The surface our binder covers is largely helical: a helix near the target's N terminus, a stretch of helix and loop near its C terminus, and an outlying tryptophan. The target is a DUF559 domain-containing protein from an uncultured Caudovirales phage, and the binder is a 79-residue miniprotein.

Target: MKHDYSAAVRLACRALQIPEPTAEYVFALPRKFRADFCWIPQQIILEIEGGTWIQGRHSRGESDHEKYNLAASLGYRVFRTTPQKVGNLALYHLIKGLL

Starting binder: MVIEAPNGLTAEIGPDLDSPENVAIPLIDKDGNLLYIIVATLDGKIVSEDIEVLKFIGLSKEDAERIAKEAAERYRREQ

Folding the sequences together gives this model.
């Protein structure tokens, strides 16, 4: 399933009047790890993990560890959520406090 | 399985993969964009937080409640 969560993220950002992140941001060249969303100036990454309707389609278990460790080493703050919670504002309130 | 919603939106119905006791109800616009996922119990009680954001896509709380109740009912019927 190819759900695009950009519209849901933009809706949450609109609700809290925070800037929209860049989708599908590639960081950590030459490794080319991809973040679902990134507020680039603040080095804040948002990852939407899991699927709504497809069997166990996860982003990539072992490579996710390497990606998250590298992001942390580069100064990124990584927030993770699920499709079912992408519209819950608590996460975006935390992000707003860091912008 | 879909429910028609106001403002040209559709609501899909399926399992909440994080909480099997619930139903997940993605709200999709006419272009196929996922705008929000309502999560409800199997008897139609909304458990999603912050559903007031739906006002930005033209859905009232009452609209969301009707959708959730219908979705849960149809989901149970198909079990």
């Amino acid at each position: 399933m190819k759900h695009d969560y950009s519209a849901a993220v933009r809706l949450a950002c609109r609700a809290l009047q925070i800037p929209e992140p860049t989708a599908e941001y590639v960081f950590a060249l030459p490794r080319k790890f991809r973040a679902d969303f990134c507020w680039i100036p603040q080095q804040i990454i948002l990852e939407i993990e899991g699927g709504t309707w497809i069997q166990g389609r996860h982003s990539r278990g072992e490579s996710d560890h390497e990606k998250y460790n590298l992001a942390a080493s580069l100064g990124y703050r990584v927030f993770r959520t699920t499709p079912q919670k992408v519209g819950n504002l608590a996460l975006y309130h935390l992000i707003k406090g860091l912008l | 399985m879909v429910i028609e919603a106001p403002n040209g939106l559709t609501a899909e119905i399926g399992p909440d993969l994080d909480s099997p006791e619930n139903v997940a109800i993605p709200l999709i616009d006419k272009d196929g964009n996922l705008l929000y996922i309502i999560v409800a119990t199997l008897d139609g009680k909304i458990v999603s937080e912050d559903i007031e954001v739906l006002k930005f896509i033209g859905l009232s709380k009452e609209d969301a409640e009707r959708i959730a109740k219908e979705a849960a009912e149809r989901y149970r019927r198909e079990q």

All the structures and binding effects here are computed rather than measured, and may be mistaken. Mutations always refer to the binder, and each mutant is built on and compared with the current lead, initially the starting binder.

## Mutant 1

We begin with E12->W/P26->W, on neighbouring strands. Binder P26 rests against target W53, which E12 only grazes. Introducing the pair is predicted to lower binding sharply, so we drop it. No reliable complex emerges. Two bulky rings may crowd W53, or losing the proline may disturb the fold.

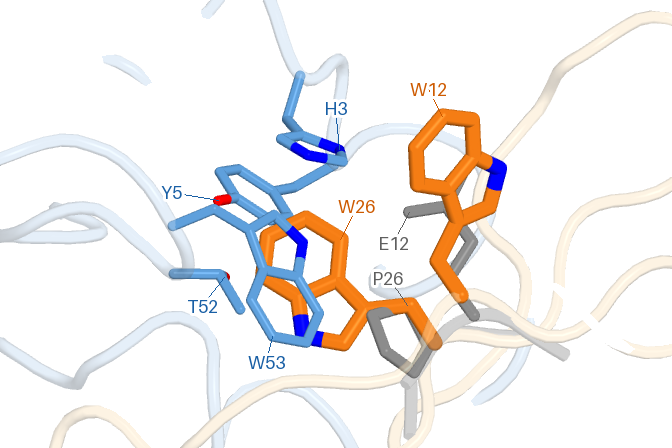
E12->W/P26->W overlaid on the earlier pose near target T52 and W53, with old side chains gray, new ones orange and target residues blue. Each close-up shows one of several predicted models, with close polar atoms joined by dashes; only those that persist from model to model count as bonds in the text.

## Mutant 2

Next is E49->D/F56->Y. Binder E49 brushes target N88, while F56, on the first helix, lies against target L11, R14 and A15. The variant shows reduced predicted binding and is set aside. Its placement is uncertain. A hydroxyl may suit this mostly nonpolar patch poorly, though the shortened acid could also matter.

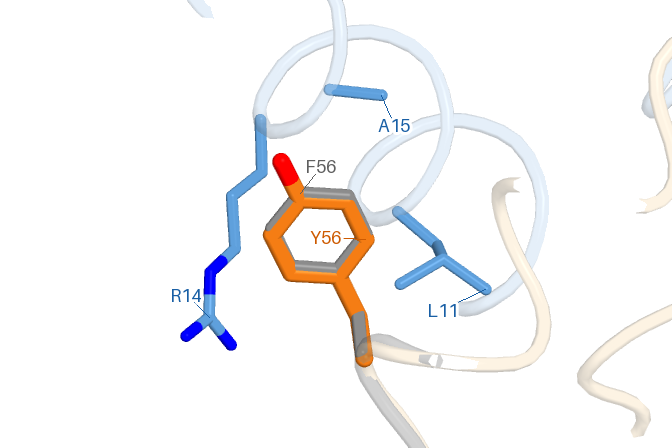
F56->Y beside target L11, R14 and A15.

## Mutant 3

In E49->R/D50->Q, E49 changes along with loop residue D50, which touches target L89 and hydrogen-bonds to its backbone. This renders the binder far less potent in the prediction, and we discard it. There is no dependable pose to inspect, but removing adjacent negative charges may upset this loop's hold.

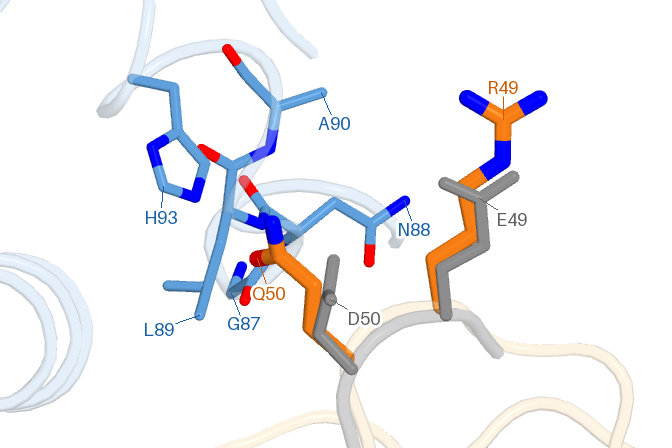
E49->R/D50->Q overlaid on the earlier pose near target N88, L89 and A90.

## Mutant 4

I37->L alters a fourth-strand residue that sits against target P83 and Q84. Under this mutation, predicted affinity goes down steeply, and I37 stays. The binder finds no convincing position. Leucine is the same size but branches farther from the backbone, so shape or strand preference probably matters.

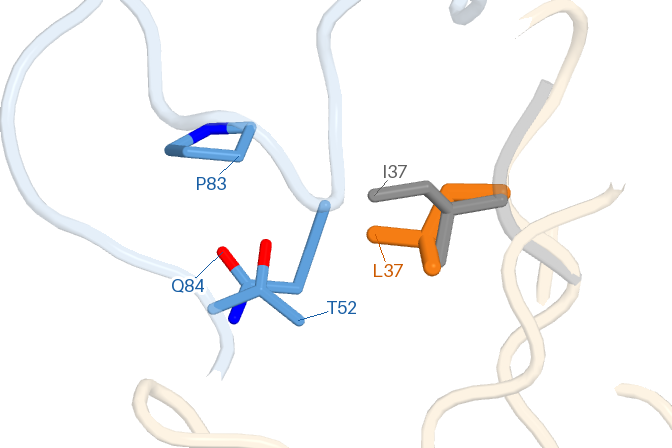
I37->L overlaid on the earlier pose near target P83 and Q84.

## Mutant 5

G14->E adds a side chain on the second strand, where glycine skims target W53. Introducing it is expected to raise binding, and this becomes the current lead. The glutamate just reaches target H3, while binder V39 loses touch with target Q84. Those contacts hardly explain the gain; replacing a flexible glycine may steady the strand.

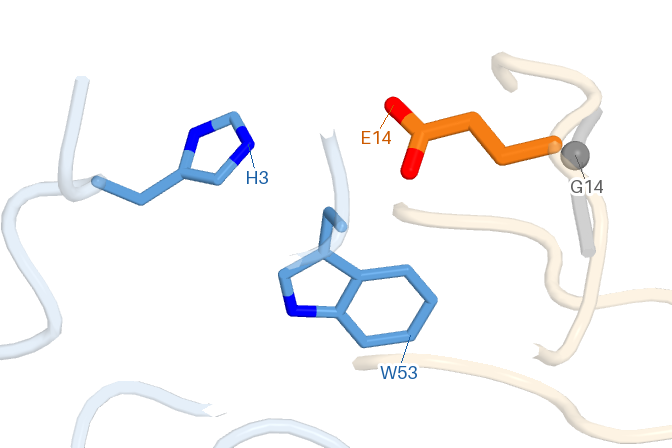
G14->E with target H3 and W53.

## Mutant 6

D18->N neutralizes a loop residue that now lightly touches target Q84. The variant shows essentially unchanged predicted binding, and we keep D18. Asparagine hydrogen-bonds to Q84, but an exposed bond may merely replace one to water.

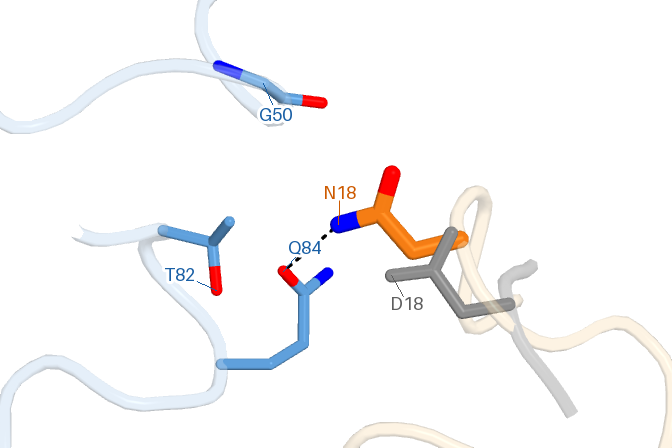
D18->N near target T82 and Q84.

## Mutant 7

I37->W enlarges the side chain resting on target P83. It renders the binder less potent in the model and is not kept. Tryptophan reaches target H3, Y5, P83 and Q84, and binder V39 regains Q84. Broader contact need not mean better fit: like leucine, tryptophan lacks the branch near the backbone that this site may prefer.

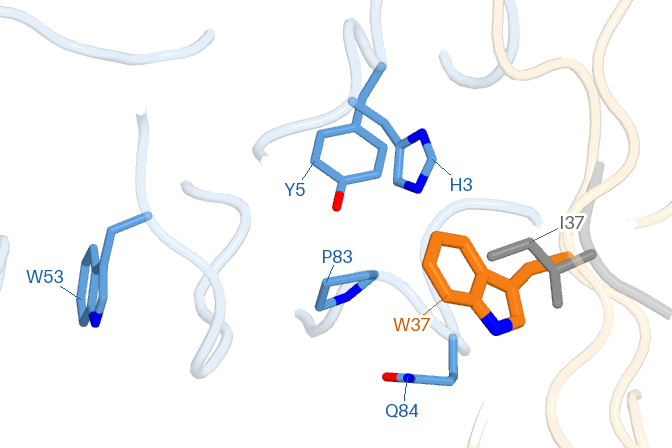
I37->W among target H3, Y5, P83 and Q84.

## Mutant 8

Now take V53->N/F56->D. Binder V53 contacts target A15 and L89; F56 covers L11, R14 and A15, with a backbone hydrogen bond to R14. Under these mutations, computed affinity falls heavily, so both are dropped. No trustworthy arrangement appears, probably because burying polar groups against this patch costs them their water.

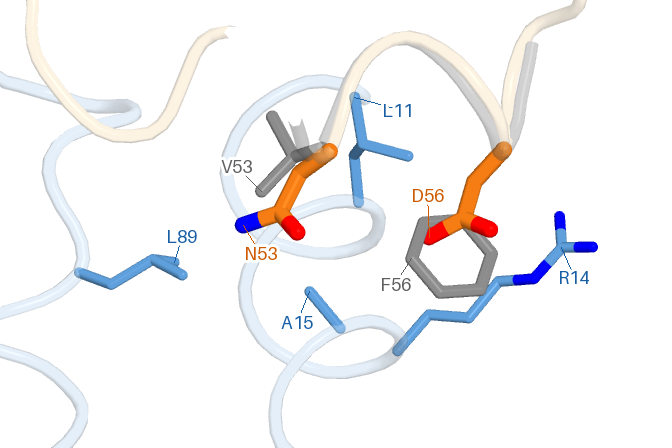
V53->N/F56->D overlaid on the earlier pose by target L11, R14, A15 and L89.

## Mutant 9

L17->Y/S48->I changes two loops. Binder L17 leans on target W53, while S48 has no lasting contact. Introducing the pair is predicted to raise binding, and both enter the current lead.

Y17 stays against W53 and adds a backbone hydrogen bond to it, while I48 meets target K85. Binder D16 engages target Q84 and binder N33 reaches target A7, though F56 leaves L11 and R14. Extra buried surface may help, but we cannot divide the credit.

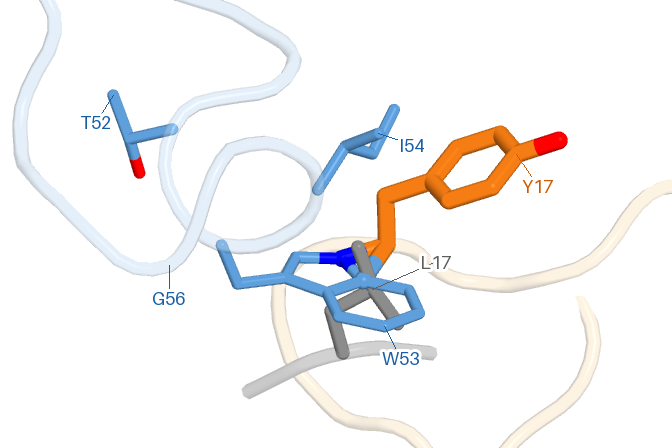
L17->Y beside target T52, W53 and I54.

## Mutant 10

In I37->T/F56->L, the old isoleucine contacts target P83 and Q84, and the phenylalanine only A15. The variant shows improved predicted binding and takes over as the current lead.

The binder settles into a different position. T37 lies against target Q84, hydrogen-bonds to its backbone, and makes a backbone hydrogen bond with N88. L56 spans target L11, R14 and A15. Binder E14 switches from hydrogen-bonding target H3 to Q84, P15's backbone also bonds to Q84, and D16 trades Q84 for a salt bridge with K85. Threonine keeps isoleucine's branching while adding a hydroxyl, which plausibly suits the site, but leucine may contribute too.

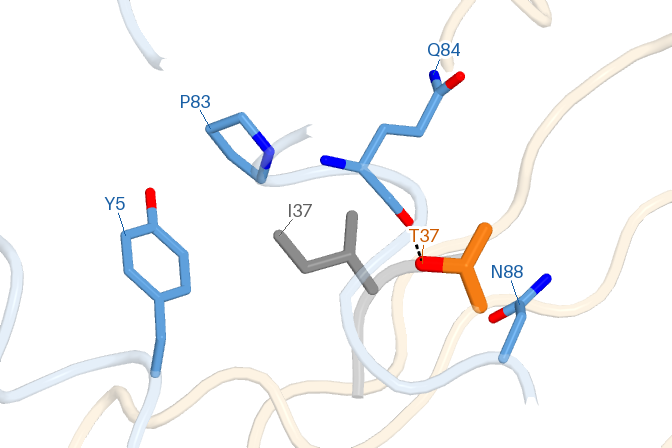
I37->T with target P83, Q84 and N88.

## Mutant 11

R77->E reverses a charge on the second helix, away from the interface. It leaves the binder neither more nor less potent in the prediction, and is not adopted. Binder N33 picks up target A7, but the glutamate touches no target residue, which probably explains the indifference.

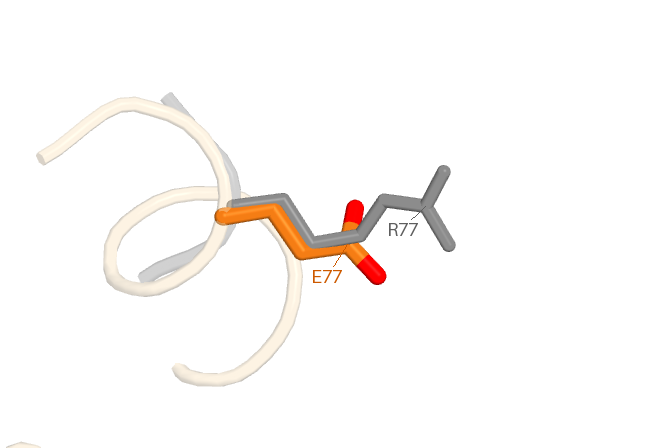
R77->E, with no target residue close enough to draw.

## Mutant 12

With S19->D/L34->F, binder S19 starts out free of the target, while L34 grazes A7, A8, P83 and V86. Under these mutations, predicted affinity holds steady, and the current lead stands. D19 stays free, and F34 settles against A8 and V86. This edge apparently accepts a ring without rewarding it.

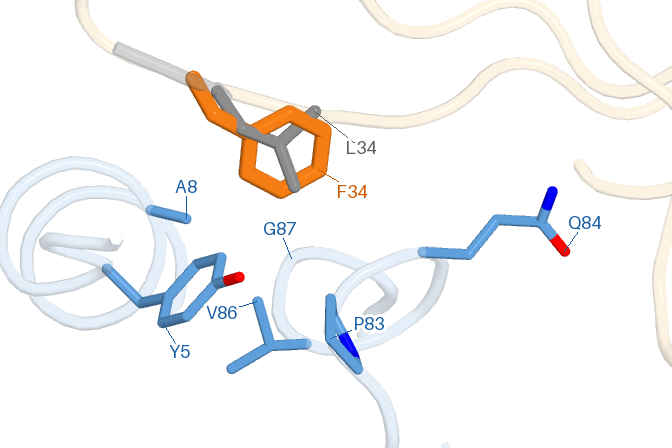
L34->F near target A8, P83 and V86.

## Mutant 13

K55->E/R77->E reverses two helix charges, neither in regular contact with the target. Introducing them is expected to leave binding intact, and we pass over both. Neither glutamate engages, though N33 again meets target A7. Charge at these positions seems unimportant.

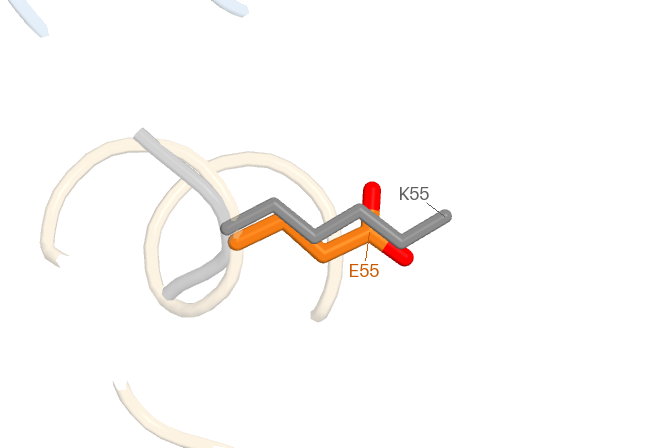
K55->E, with no target residue near enough to show.

## Mutant 14

D50->N swaps acid for amide at the residue that touches target L89 and bonds to its backbone. The variant shows greatly reduced predicted binding, so D50 stays.

Asparagine keeps those local contacts, and binder L34 gains a backbone hydrogen bond with target A8. But binder E14 and P15 lose their bonds to target Q84, and D16 its bridge to K85. Perhaps the charged carboxylate, a stronger hydrogen-bond acceptor, holds the whole binder in register.

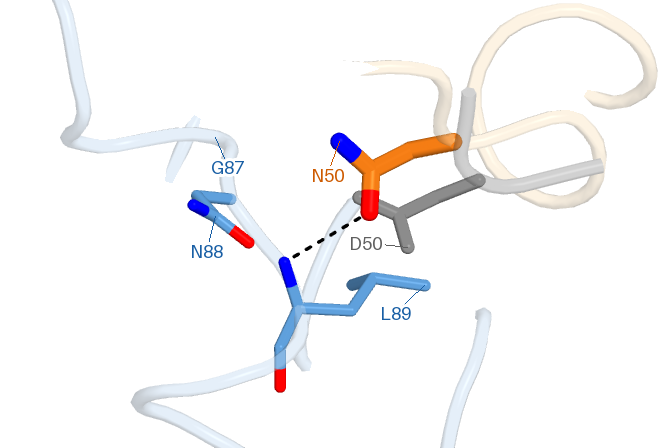
D50->N beside target G87, N88 and L89.

## Mutant 15

Next comes Y17->E/E65->K. Binder Y17 now lies against target Q84 and bonds to it through its own backbone; E65 is outside the interface. The pair leaves modelled potency about the same and is not carried forward. E17 preserves the Q84 contacts and also touches and hydrogen-bonds to target T82, while K65 stays clear. In this pose the ring seems dispensable.

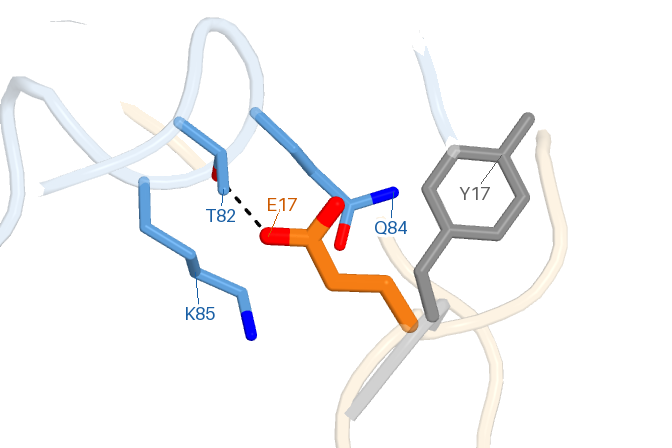
Y17->E near target T82, Q84 and K85.

## Mutant 16

L56->V shortens the side chain covering target L11, R14 and A15. Under this mutation, computed affinity holds steady, and we retain leucine. Valine keeps R14 and A15 but loses L11, while binder N33 and E52 gain target A7 and L16, respectively. A smaller nonpolar group appears sufficient.

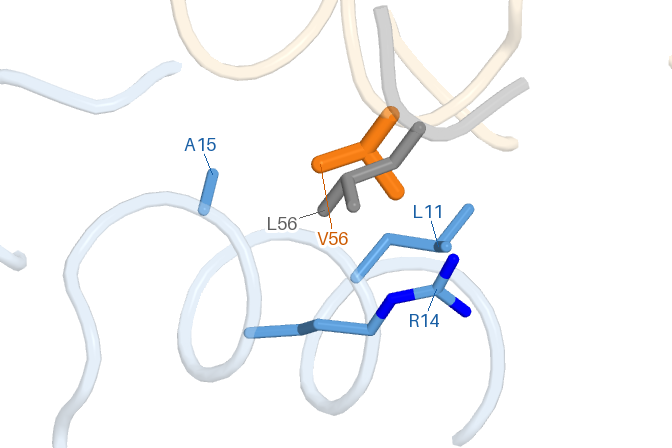
L56->V facing target L11, R14 and A15.

## Mutant 17

In D16->I/I57->L, binder D16 is salt-bridged to target K85, and I57 contacts target L11. Introducing these is predicted to lower binding, and neither is kept. L57 still meets L11, but I16 merely brushes Q84. Binder Y17 lets go of Q84 and D18 loses its own bridge to K85, despite new contacts from L34 to target A8 and V53 to L11. The loop's lost polar contacts are the likelier cause.

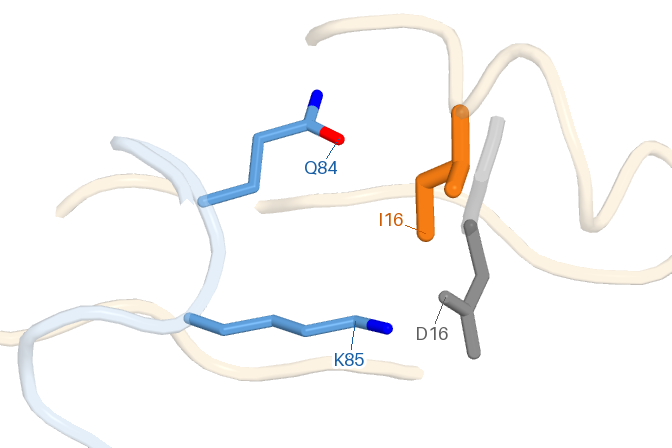
D16->I near target Q84 and K85.

## Mutant 18

E14->G/D50->N changes the binder residues that hydrogen-bond to target Q84 and the L89 backbone. The variant shows much weaker predicted binding and is dropped. G14 makes no lasting contact, and N50 touches L89 without the bond. Binder P15 and Y17 lose their bonds to Q84, and Y36 leaves target N88, though L34 bonds to A8. Since D50->N alone is so costly, we cannot judge glycine's share.

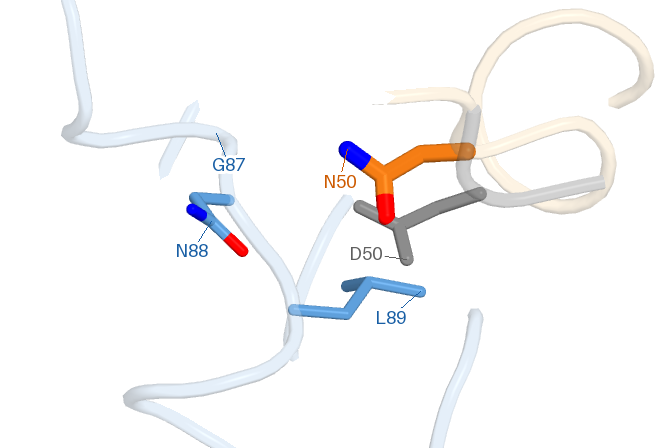
D50->N with target G87, N88 and L89.

## Mutant 19

D50->V/L56->K replaces the acid at target L89 and the leucine over L11, R14 and A15. This renders the binder far less potent in the model, and we discard it. No credible complex forms. Valine's side chain cannot hydrogen-bond, and lysine brings positive charge beside R14; either could be responsible.

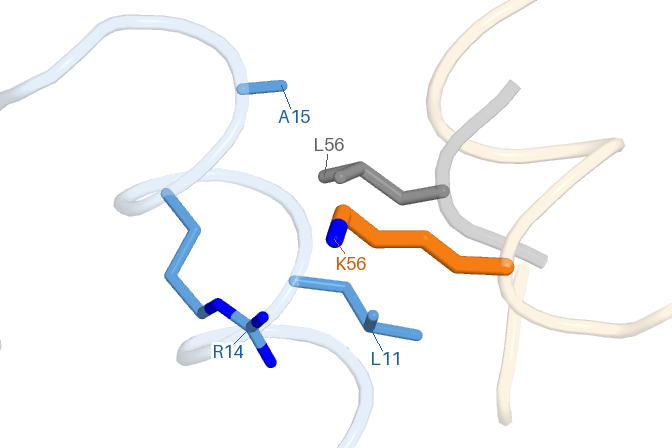
L56->K overlaid on the earlier pose by target L11, R14 and A15.

The best design overall is mutant 10, carrying G14->E/L17->Y/I37->T/S48->I/F56->L. Its predicted binding is far better than the starting binder's, and its interface is modelled with confidence.

Final binder: MVIEAPNGLTAEIEPDYDSPENVAIPLIDKDGNLLYTIVATLDGKIVIEDIEVLKLIGLSKEDAERIAKEAAERYRREQ

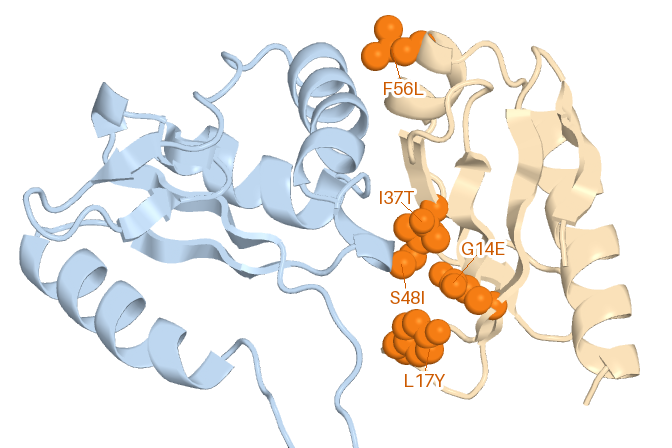
The whole final complex, with the target pale blue, the binder pale orange and side chains that differ from the start as orange spheres.

So what does this target want? Around target Q84 and K85, the predictions favor a polar network: glutamate at binder 14, backbone hydrogen bonds from 15 and 17, and aspartates at 16 and 18 to meet the lysine. At binder 37 they favor a compact side chain branched near the backbone, with threonine in the best design, over leucine or tryptophan. At binder 50 they strongly favor aspartate against the target L89 backbone, where even asparagine falls short.

Over target L11, A15 and L89, they favor nonpolar side chains at binder 53, 56 and 57, with leucine or valine serving at 56. Polar or charged groups at 53 and 56, and paired tryptophans at 12 and 26, look best avoided, though each is tested only alongside another mutation. Changing the outlying helix charges brings no predicted gain.